# Editing an antibody Fv against a biotin/lipoyl-binding carrier protein

Target, a biotin/lipoyl-binding carrier protein from Micrococcaceae: MAETIAADMGANVWKILVAPGDKVEEDDVFMILEAMKMEIPVTAEDSGTVLSIDVAEGDVVAPGQALIQFESE

Starting Fv, numbered sequentially along each chain: VH: QVQLQQPGAELVKPGASVKVSCKASGYTSTDYFIYWVKQRPGQGLEWIGRIYPDVGMRNYNQKFKGKATLTVDKSSSTAYMQLSSLTSEDSAVYYCAIGWLDDDSPMAYWGQGTSVTVSS VL: DIVMTQSQKFMSTSVGDRVSVTCKASQNVGSELAWYQQKPGQSPKALIYSASTRLSGVPDRFTGSGSGTDFTLTISNVQSEDLAEYFCQQGGYSPFTFGAGTKLELK

Backbone model:
Amino acid sequence: MAETIAADMGANVWKILVAPGDKVEEDDVFMILEAMKMEIPVTAEDSGTVLSIDVAEGDVVAPGQALIQFESE
Amino acid sequence: QVQLQQPGAELVKPGASVKVSCKASGYTSTDYFIYWVKQRPGQGLEWIGRIYPDVGMRNYNQKFKGKATLTVDKSSSTAYMQLSSLTSEDSAVYYCAIGWLDDDSPMAYWGQGTSVTVSS
Amino acid sequence: DIVMTQSQKFMSTSVGDRVSVTCKASQNVGSELAWYQQKPGQSPKALIYSASTRLSGVPDRFTGSGSGTDFTLTISNVQSEDLAEYFCQQGGYSPFTFGAGTKLELK
């Protein structure tokens, strides 16, 4: 099932750890955001495949902004 | 200057496992992927997978999932690739390489390779 | 998996020539393409990334071009030390697959 992984809060995109086509499992880290001097991992809730990445490292994202398109199993 | 040190050769028996090391030195940042690549004579290069040492995030070529297991020991700056259930098809040179997250650079620095020979 | 095709396995050349090594992806990879040089008994050495950007220390006679599916590594004024095997690799979609290689030989 295709879904959009979105930011929960405003943050900077610090590190992107996946590419389109990568298969991930529950709790794998898609990327690390940074807000208020805290590192915030964005993790997979289910196994699946990364379809596309909507952001780049260094981007500033708003709450609800799309980060990753994901095909959950 | 970045250097990746691998053992030169490993001789192993079919059905066994081997763990190939890759020690990084000469580097002031930990913000990189360590990649693993297989090269058989006449069969070119195959991407096995990568590991991001900071959080241990691993991505595998599905062809090698279950065959290869990537780990890292951050205290010694050493990455490992374990190959299990070895067959003659696993005989190859295995390279580790470093690529950085914050540009689209390829595997910029390569180890010298480890020749794994599976023989009865 | 994306198949990377280098249609010429061997190319013969002479010092001073201009030679082009081609690489074709089975689907659009944008500009996510790298070129590597490998000499006998050595590990691969990265030359080009992002289709056209040279790594530091790579001579400017090496030029990468193309986008999408068709890519070219051009070596102008070939030197004897350029005799090696050249591989392309796409980085757009996991797994990051390589071409089968093109061996450049001195005539």

All structures and binding effects here are computed predictions, not measurements.

## Candidate 1

The parent sequence, meaning the best design so far, is initially the starting Fv. In CDR-L3, VL G92 grazes target P20. VL S94 hydrogen-bonds to target P20, backbone to backbone, and to D22, while packing against G21 and D22. What happens to binding with VL G92T/S94M?

Result: Predicted binding falls sharply, and no reliable pose emerges. Methionine lacks serine's hydroxyl and may crowd the target loop, though either edit could be responsible.

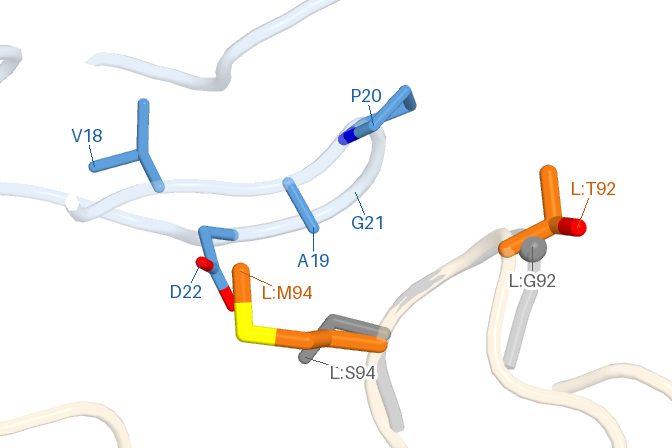
VL G92T/S94M overlaid on the parent's pose near target V18 to D22, with old side chains gray, new ones orange and target residues blue. Dashes in these pictures mark polar contacts in a single prediction; the description keeps to bonds found in a majority of the models.

## Candidate 2

VH R50 in CDR-H2 forms a salt bridge with target D22, and VL Y93 in CDR-L3 rests against target P20. Would VH R50W/VL Y93I raise or lower binding?

Result: Lower it greatly, the prediction says. The Fv has no dependable placement. Tryptophan cannot replace arginine's charge, and isoleucine offers proline no flat ring, so both edits may contribute.

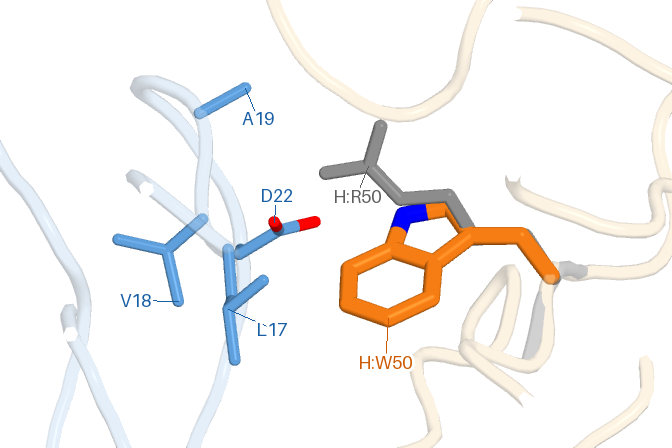
VH R50W overlaid on the parent's pose beside target L17, V18, A19 and D22.

## Candidate 3

VH P106 in CDR-H3 makes no lasting target contact. Which binds more strongly, VH P106A or the parent sequence?

Result: The variant is predicted to be stronger and becomes the parent sequence. VH A106 also stays off the target. VH Y52 loses its hydrogen bond to target K15, and VH D54 its salt bridge to that lysine. VH D54 and D102 now approach the like-charged target E39 and E57, respectively. These contacts do not explain the gain; removing proline may let the loop settle differently.

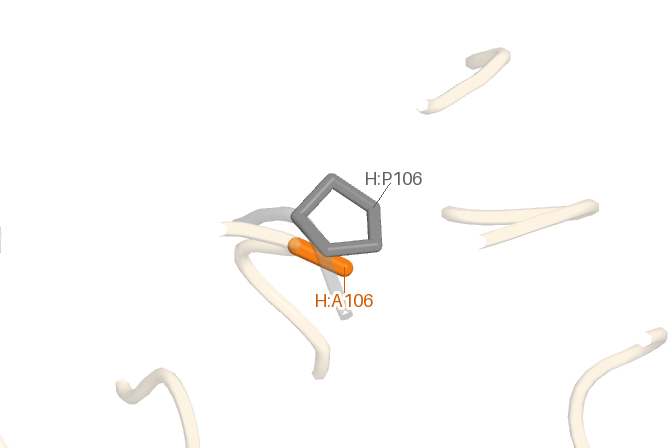
VH P106A, with no target residue near enough to draw.

## Candidate 4

VH Y52 in CDR-H2 packs against target K15 and L17, while VL S94 hydrogen-bonds to target P20 and D22. Does VH Y52F/VL S94L gain affinity?

Result: No, predicted affinity drops steeply, and the pose is uncertain. Phenylalanine keeps the ring, whereas leucine replaces a small polar side chain with hydrophobic bulk. That makes VL S94L the likelier cause, though it is not isolated.

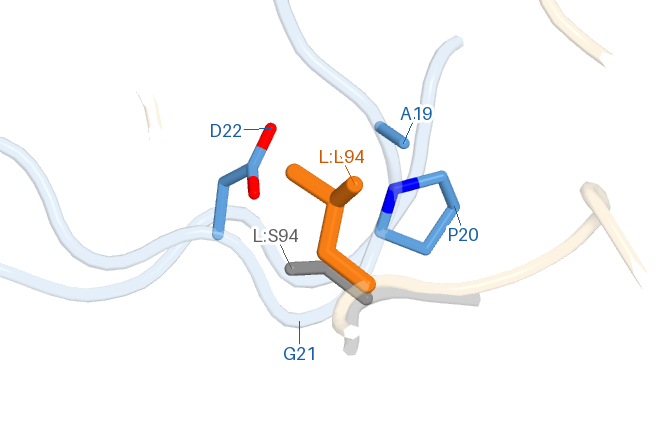
VL S94L overlaid on the parent's pose beside target A19 to D22.

## Candidate 5

VH R58 in CDR-H2 has no steady target contact, and VL G92 only brushes target P20. Is VH R58K/VL G92Y neutral for binding?

Result: No, it is predicted to be beneficial, and both edits carry forward. VL Y92 packs against target P20, while VH K58 remains out of contact. Aromatic rings sit well against proline, a plausible source of the gain, but the edits are not tested apart.

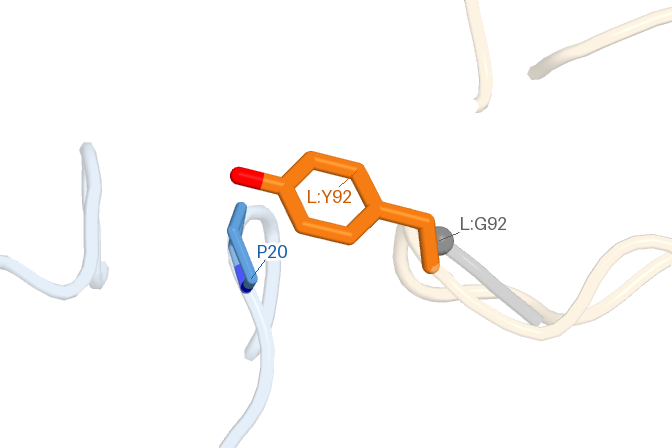
VL G92Y beside target P20.

## Candidate 6

VH F33 in CDR-H1 packs against target L17, and VH D103 in CDR-H3 has no regular target partner. Does VH F33Y/D103S help, hurt or make no difference?

Result: It hurts predicted binding. VH Y33 hydrogen-bonds to the backbone of target L17 in place of the packing, VH S103 makes no steady contact, and VH D54 leaves target E39. The new bond may not repay the cost of burying a hydroxyl, or VH D103S may disturb its loop.

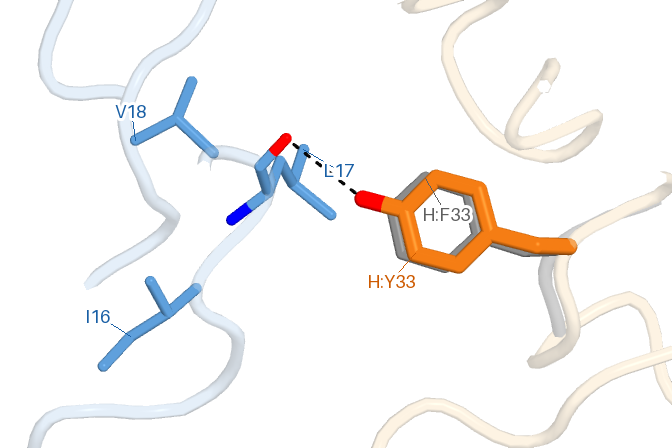
VH F33Y beside target I16, L17 and V18.

## Candidate 7

VH D102 in CDR-H3 lies near the like-charged target E57, and VL F96 in CDR-L3 covers target A19. What follows if we introduce VH D102S/VL F96G?

Result: Computed binding decreases greatly. VH S102 just grazes target E57, and VL G96 loses hold of the target. Removing a repulsion should be favorable, so the missing ring over target A19 is the more likely culprit.

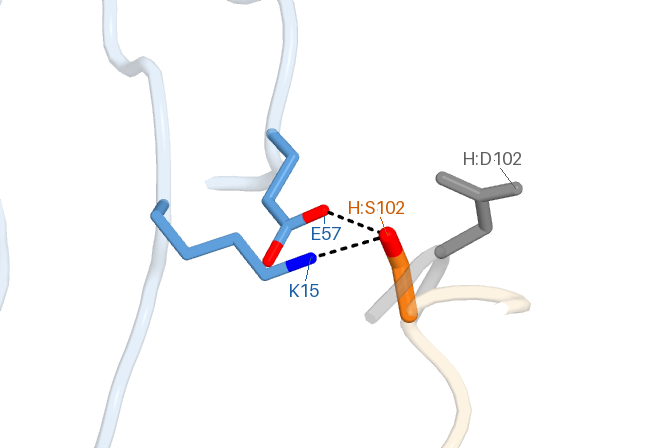
VH D102S near target K15 and E57.

## Candidate 8

VH W100 in CDR-H3 makes no persistent target contact, and VL Y93 packs against target P20. Should VH W100G/VL Y93F strengthen or weaken binding?

Result: Strengthen it, by prediction, and this becomes the parent sequence. The VH G100 backbone hydrogen-bonds to target K15, and VL F93 keeps the proline packing. VH D104 replaces D102 near target E57. Shedding tryptophan's bulk may let CDR-H3 approach the lysine, though the pair shares the credit.

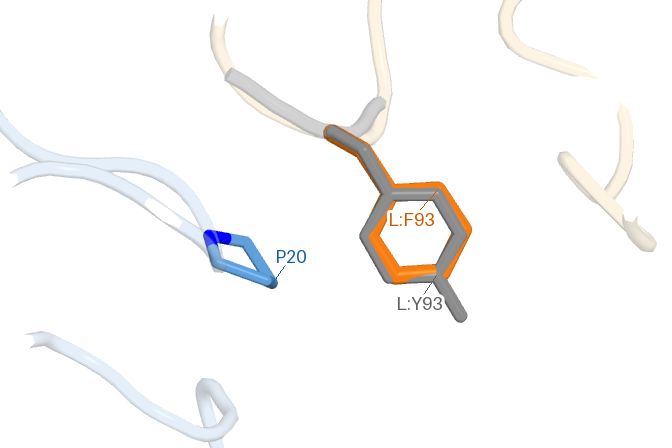
VL Y93F beside target P20.

## Candidate 9

VH S29 in CDR-H1 does not steadily touch the target, while VL F93 lies against target P20. How does VH S29D/VL F93Y rank against the parent sequence?

Result: They look equivalent in prediction, so the parent sequence stays. VH D29 finds no partner, and VL Y93 still packs against target P20, suggesting that either ring serves. The bond from VH G100 to target K15 disappears, so it may not be essential.

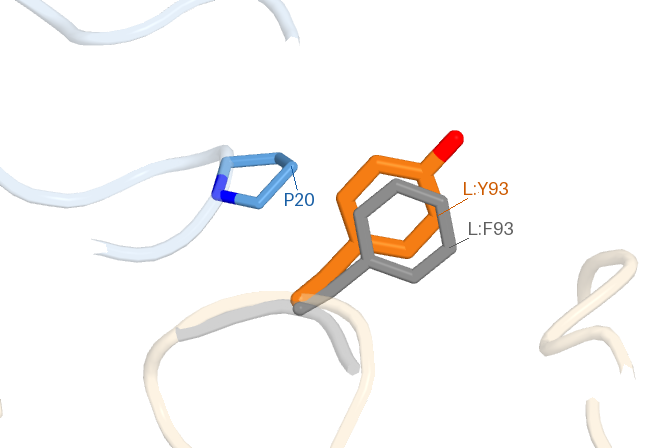
VL F93Y beside target P20.

## Candidate 10

VH V55 in CDR-H2 packs against target V29, and VH D103 has no stable target contact. Does VH V55L/D103L improve affinity?

Result: No, it reduces predicted affinity. VH L55 still meets target V29, and VH L103 stays clear. VH D31 and L101 gain packing against target K15 as VH Y52 loses it. VH R50 trades a hydrogen bond to the target L17 backbone for a salt bridge with target D22, and VH D54 leaves target E39. The larger leucine at VH 55 may shift the fit, but both weaker candidates edited at VH 103 also lose its aspartate.

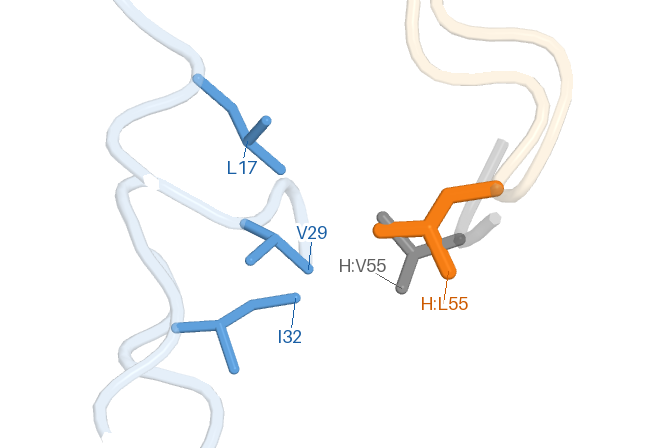
VH V55L among target L17, V29 and I32.

## Candidate 11

VH D31 in CDR-H1 forms a salt bridge with target K15, and VH M57 in CDR-H2 lies across target L17, D28 and V29. Does VH D31V/M57E leave binding unchanged?

Result: No, it is predicted to be highly detrimental. VH V31 holds target K15 only through a backbone hydrogen bond. VH E57 still packs against target L17 and V29 but brings negative charge near D28. Among other shifts, VH V55 and G100 lose their target contacts. Both edits worsen the charge match, which probably explains the drop.

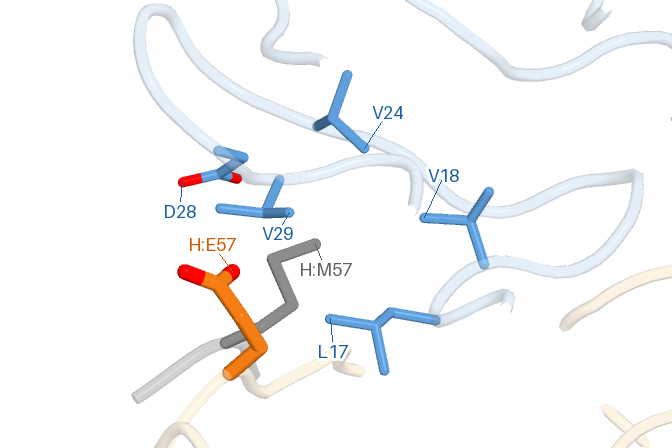
VH M57E near target L17, V18, V24, D28 and V29.

## Candidate 12

VH Y52 packs against target K15 and L17, and VL F93 against target P20. Is VH Y52T/VL F93E helpful, harmful or neutral?

Result: Very harmful to modelled binding. VH T52 scarcely reaches target L17, and VL E93 only skims target P20 and G21. Salt bridges appear from VH R50 to target D22 and from VH D54 to target K15, but apparently cannot make up for the lost aromatic packing.

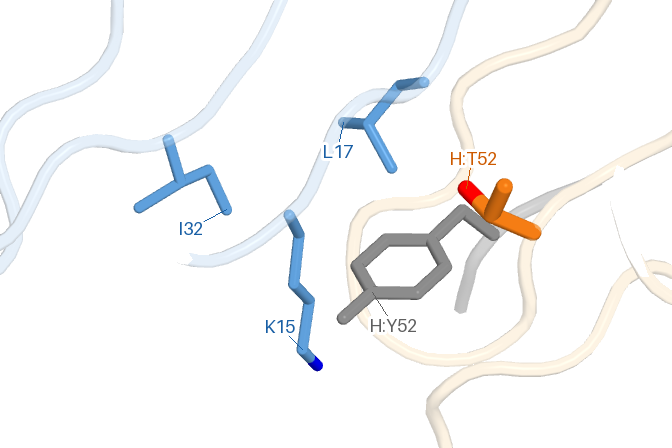
VH Y52T near target K15, L17 and I32.

## Candidate 13

VL S94 bonds to the backbone of target P20, and both packs against and hydrogen-bonds to target D22. What does VL S94D do to binding?

Result: Predicted binding plunges, with no trustworthy pose. This lone edit shows that the position itself is sensitive. Aspartate would face the negative target D22 and, like methionine and leucine, lacks the small hydroxyl that seems to fit here.

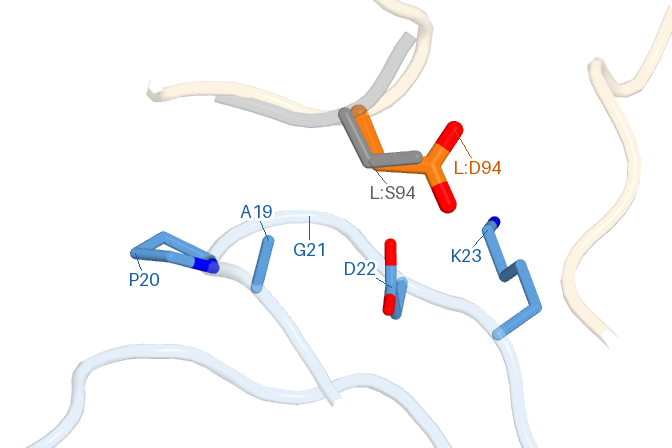
VL S94D beside target A19 to K23.

## Candidate 14

VH F33 now packs against target K15 and L17, and VL F93 against target P20. Would VH F33Y/VL F93M raise or lower binding?

Result: It is expected to lower it substantially. VH Y33 keeps its packing and hydrogen-bonds to the target I16 backbone. VL M93 still meets target P20, but VL Y92 no longer does, and VH G100 loses its bond to target K15. Flexible methionine may support the neighboring ring poorly, and VH F33Y again accompanies a loss.

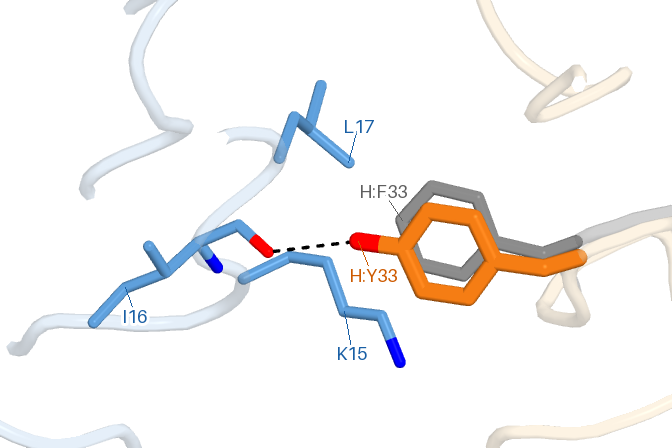
VH F33Y beside target K15, I16 and L17.

## Candidate 15

VL S94 retains its hydrogen bonds to target P20 and D22. Which binds more tightly, VL S94I or the parent sequence?

Result: The parent sequence, by a wide predicted margin. The variant cannot be placed with confidence. Isoleucine is uncharged, so repulsion alone cannot explain the losses here. Every replacement tried is larger than serine and lacks its hydroxyl, so both size and hydrogen bonding may matter.

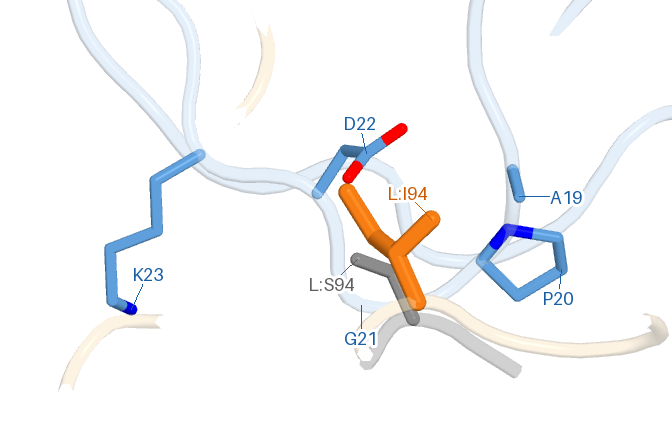
VL S94I overlaid on the parent's pose beside target A19 to K23.

## Candidate 16

VH R50 hydrogen-bonds to the backbone of target L17, and VL Y92 packs against target P20. Does VH R50Y/VL Y92L increase affinity?

Result: No, computed affinity is much lower, and no convincing pose forms. Like tryptophan, tyrosine probably cannot reproduce arginine's flexible reach and positive charge. The ring at VL 92 goes too, so the cause remains ambiguous.

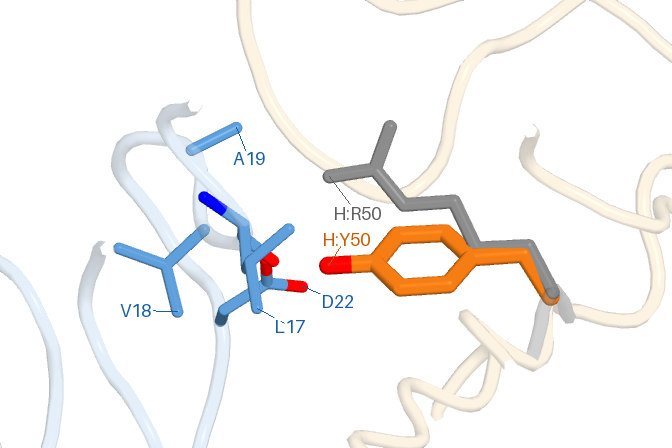
VH R50Y overlaid on the parent's pose beside target L17, V18, A19 and D22.

## Candidate 17

VH Y52 packs against target K15 and L17, and VH D104 in CDR-H3 sits near the like-charged target E57. Is VH Y52F/D104E a neutral change?

Result: Yes, about neutral in prediction, and the parent sequence stays. VH F52 keeps the same packing, VH E104 has no steady contact, and VH D31 gains packing against target W14. The ring at VH 52 seems to matter more than its hydroxyl, which further implicates VL S94L in candidate 4.

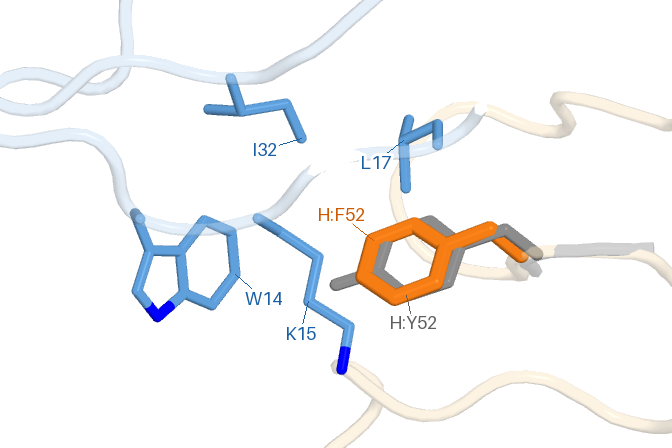
VH Y52F near target W14, K15, L17 and I32.

## What this target wants from a binder

The best design is candidate 8, carrying VH R58K/W100G/P106A and VL G92Y/Y93F. It has a confidently modelled interface and is predicted to bind far better than the starting Fv.

Final sequence: VH: QVQLQQPGAELVKPGASVKVSCKASGYTSTDYFIYWVKQRPGQGLEWIGRIYPDVGMKNYNQKFKGKATLTVDKSSSTAYMQLSSLTSEDSAVYYCAIGGLDDDSAMAYWGQGTSVTVSS VL: DIVMTQSQKFMSTSVGDRVSVTCKASQNVGSELAWYQQKPGQSPKALIYSASTRLSGVPDRFTGSGSGTDFTLTISNVQSEDLAEYFCQQGYFSPFTFGAGTKLELK

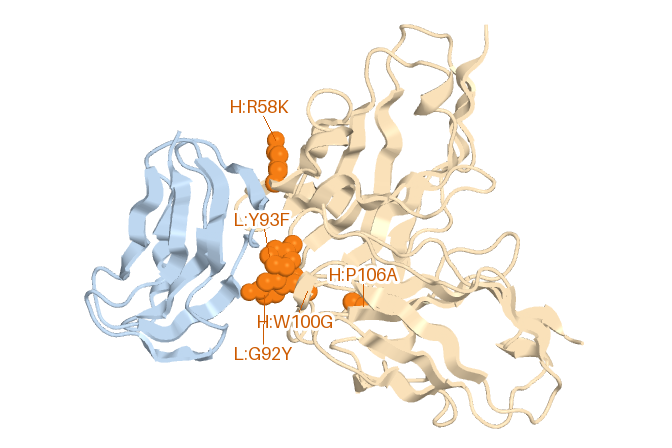
The final complex, with the target pale blue, the binder pale orange and side chains that differ from the start as orange spheres.

Along the target loop from A19 to D22, the predictions favor serine at VL 94, the clearest requirement. They also favor aromatic rings at VL 92 and 93 against target P20, and phenylalanine at VL 96 over target A19.

Around target K15 and L17, they favor phenylalanine at VH 33, either tyrosine or phenylalanine at VH 52, aspartate at VH 31 to pair with the lysine, and arginine at VH 50 to reach the target backbone. VH V55 and M57 supply hydrophobic packing against target V29. In CDR-H3, glycine at VH 100 and alanine at VH 106 accompany predicted gains, perhaps through loop shape. Apart from VL 94 and VH 106, these preferences rest on paired edits and are less certain.

The predictions argue against larger side chains at VL 94, aromatics at VH 50, acids facing target D22 or D28, and giving up ring packing, even when new salt bridges or hydrogen bonds appear in exchange.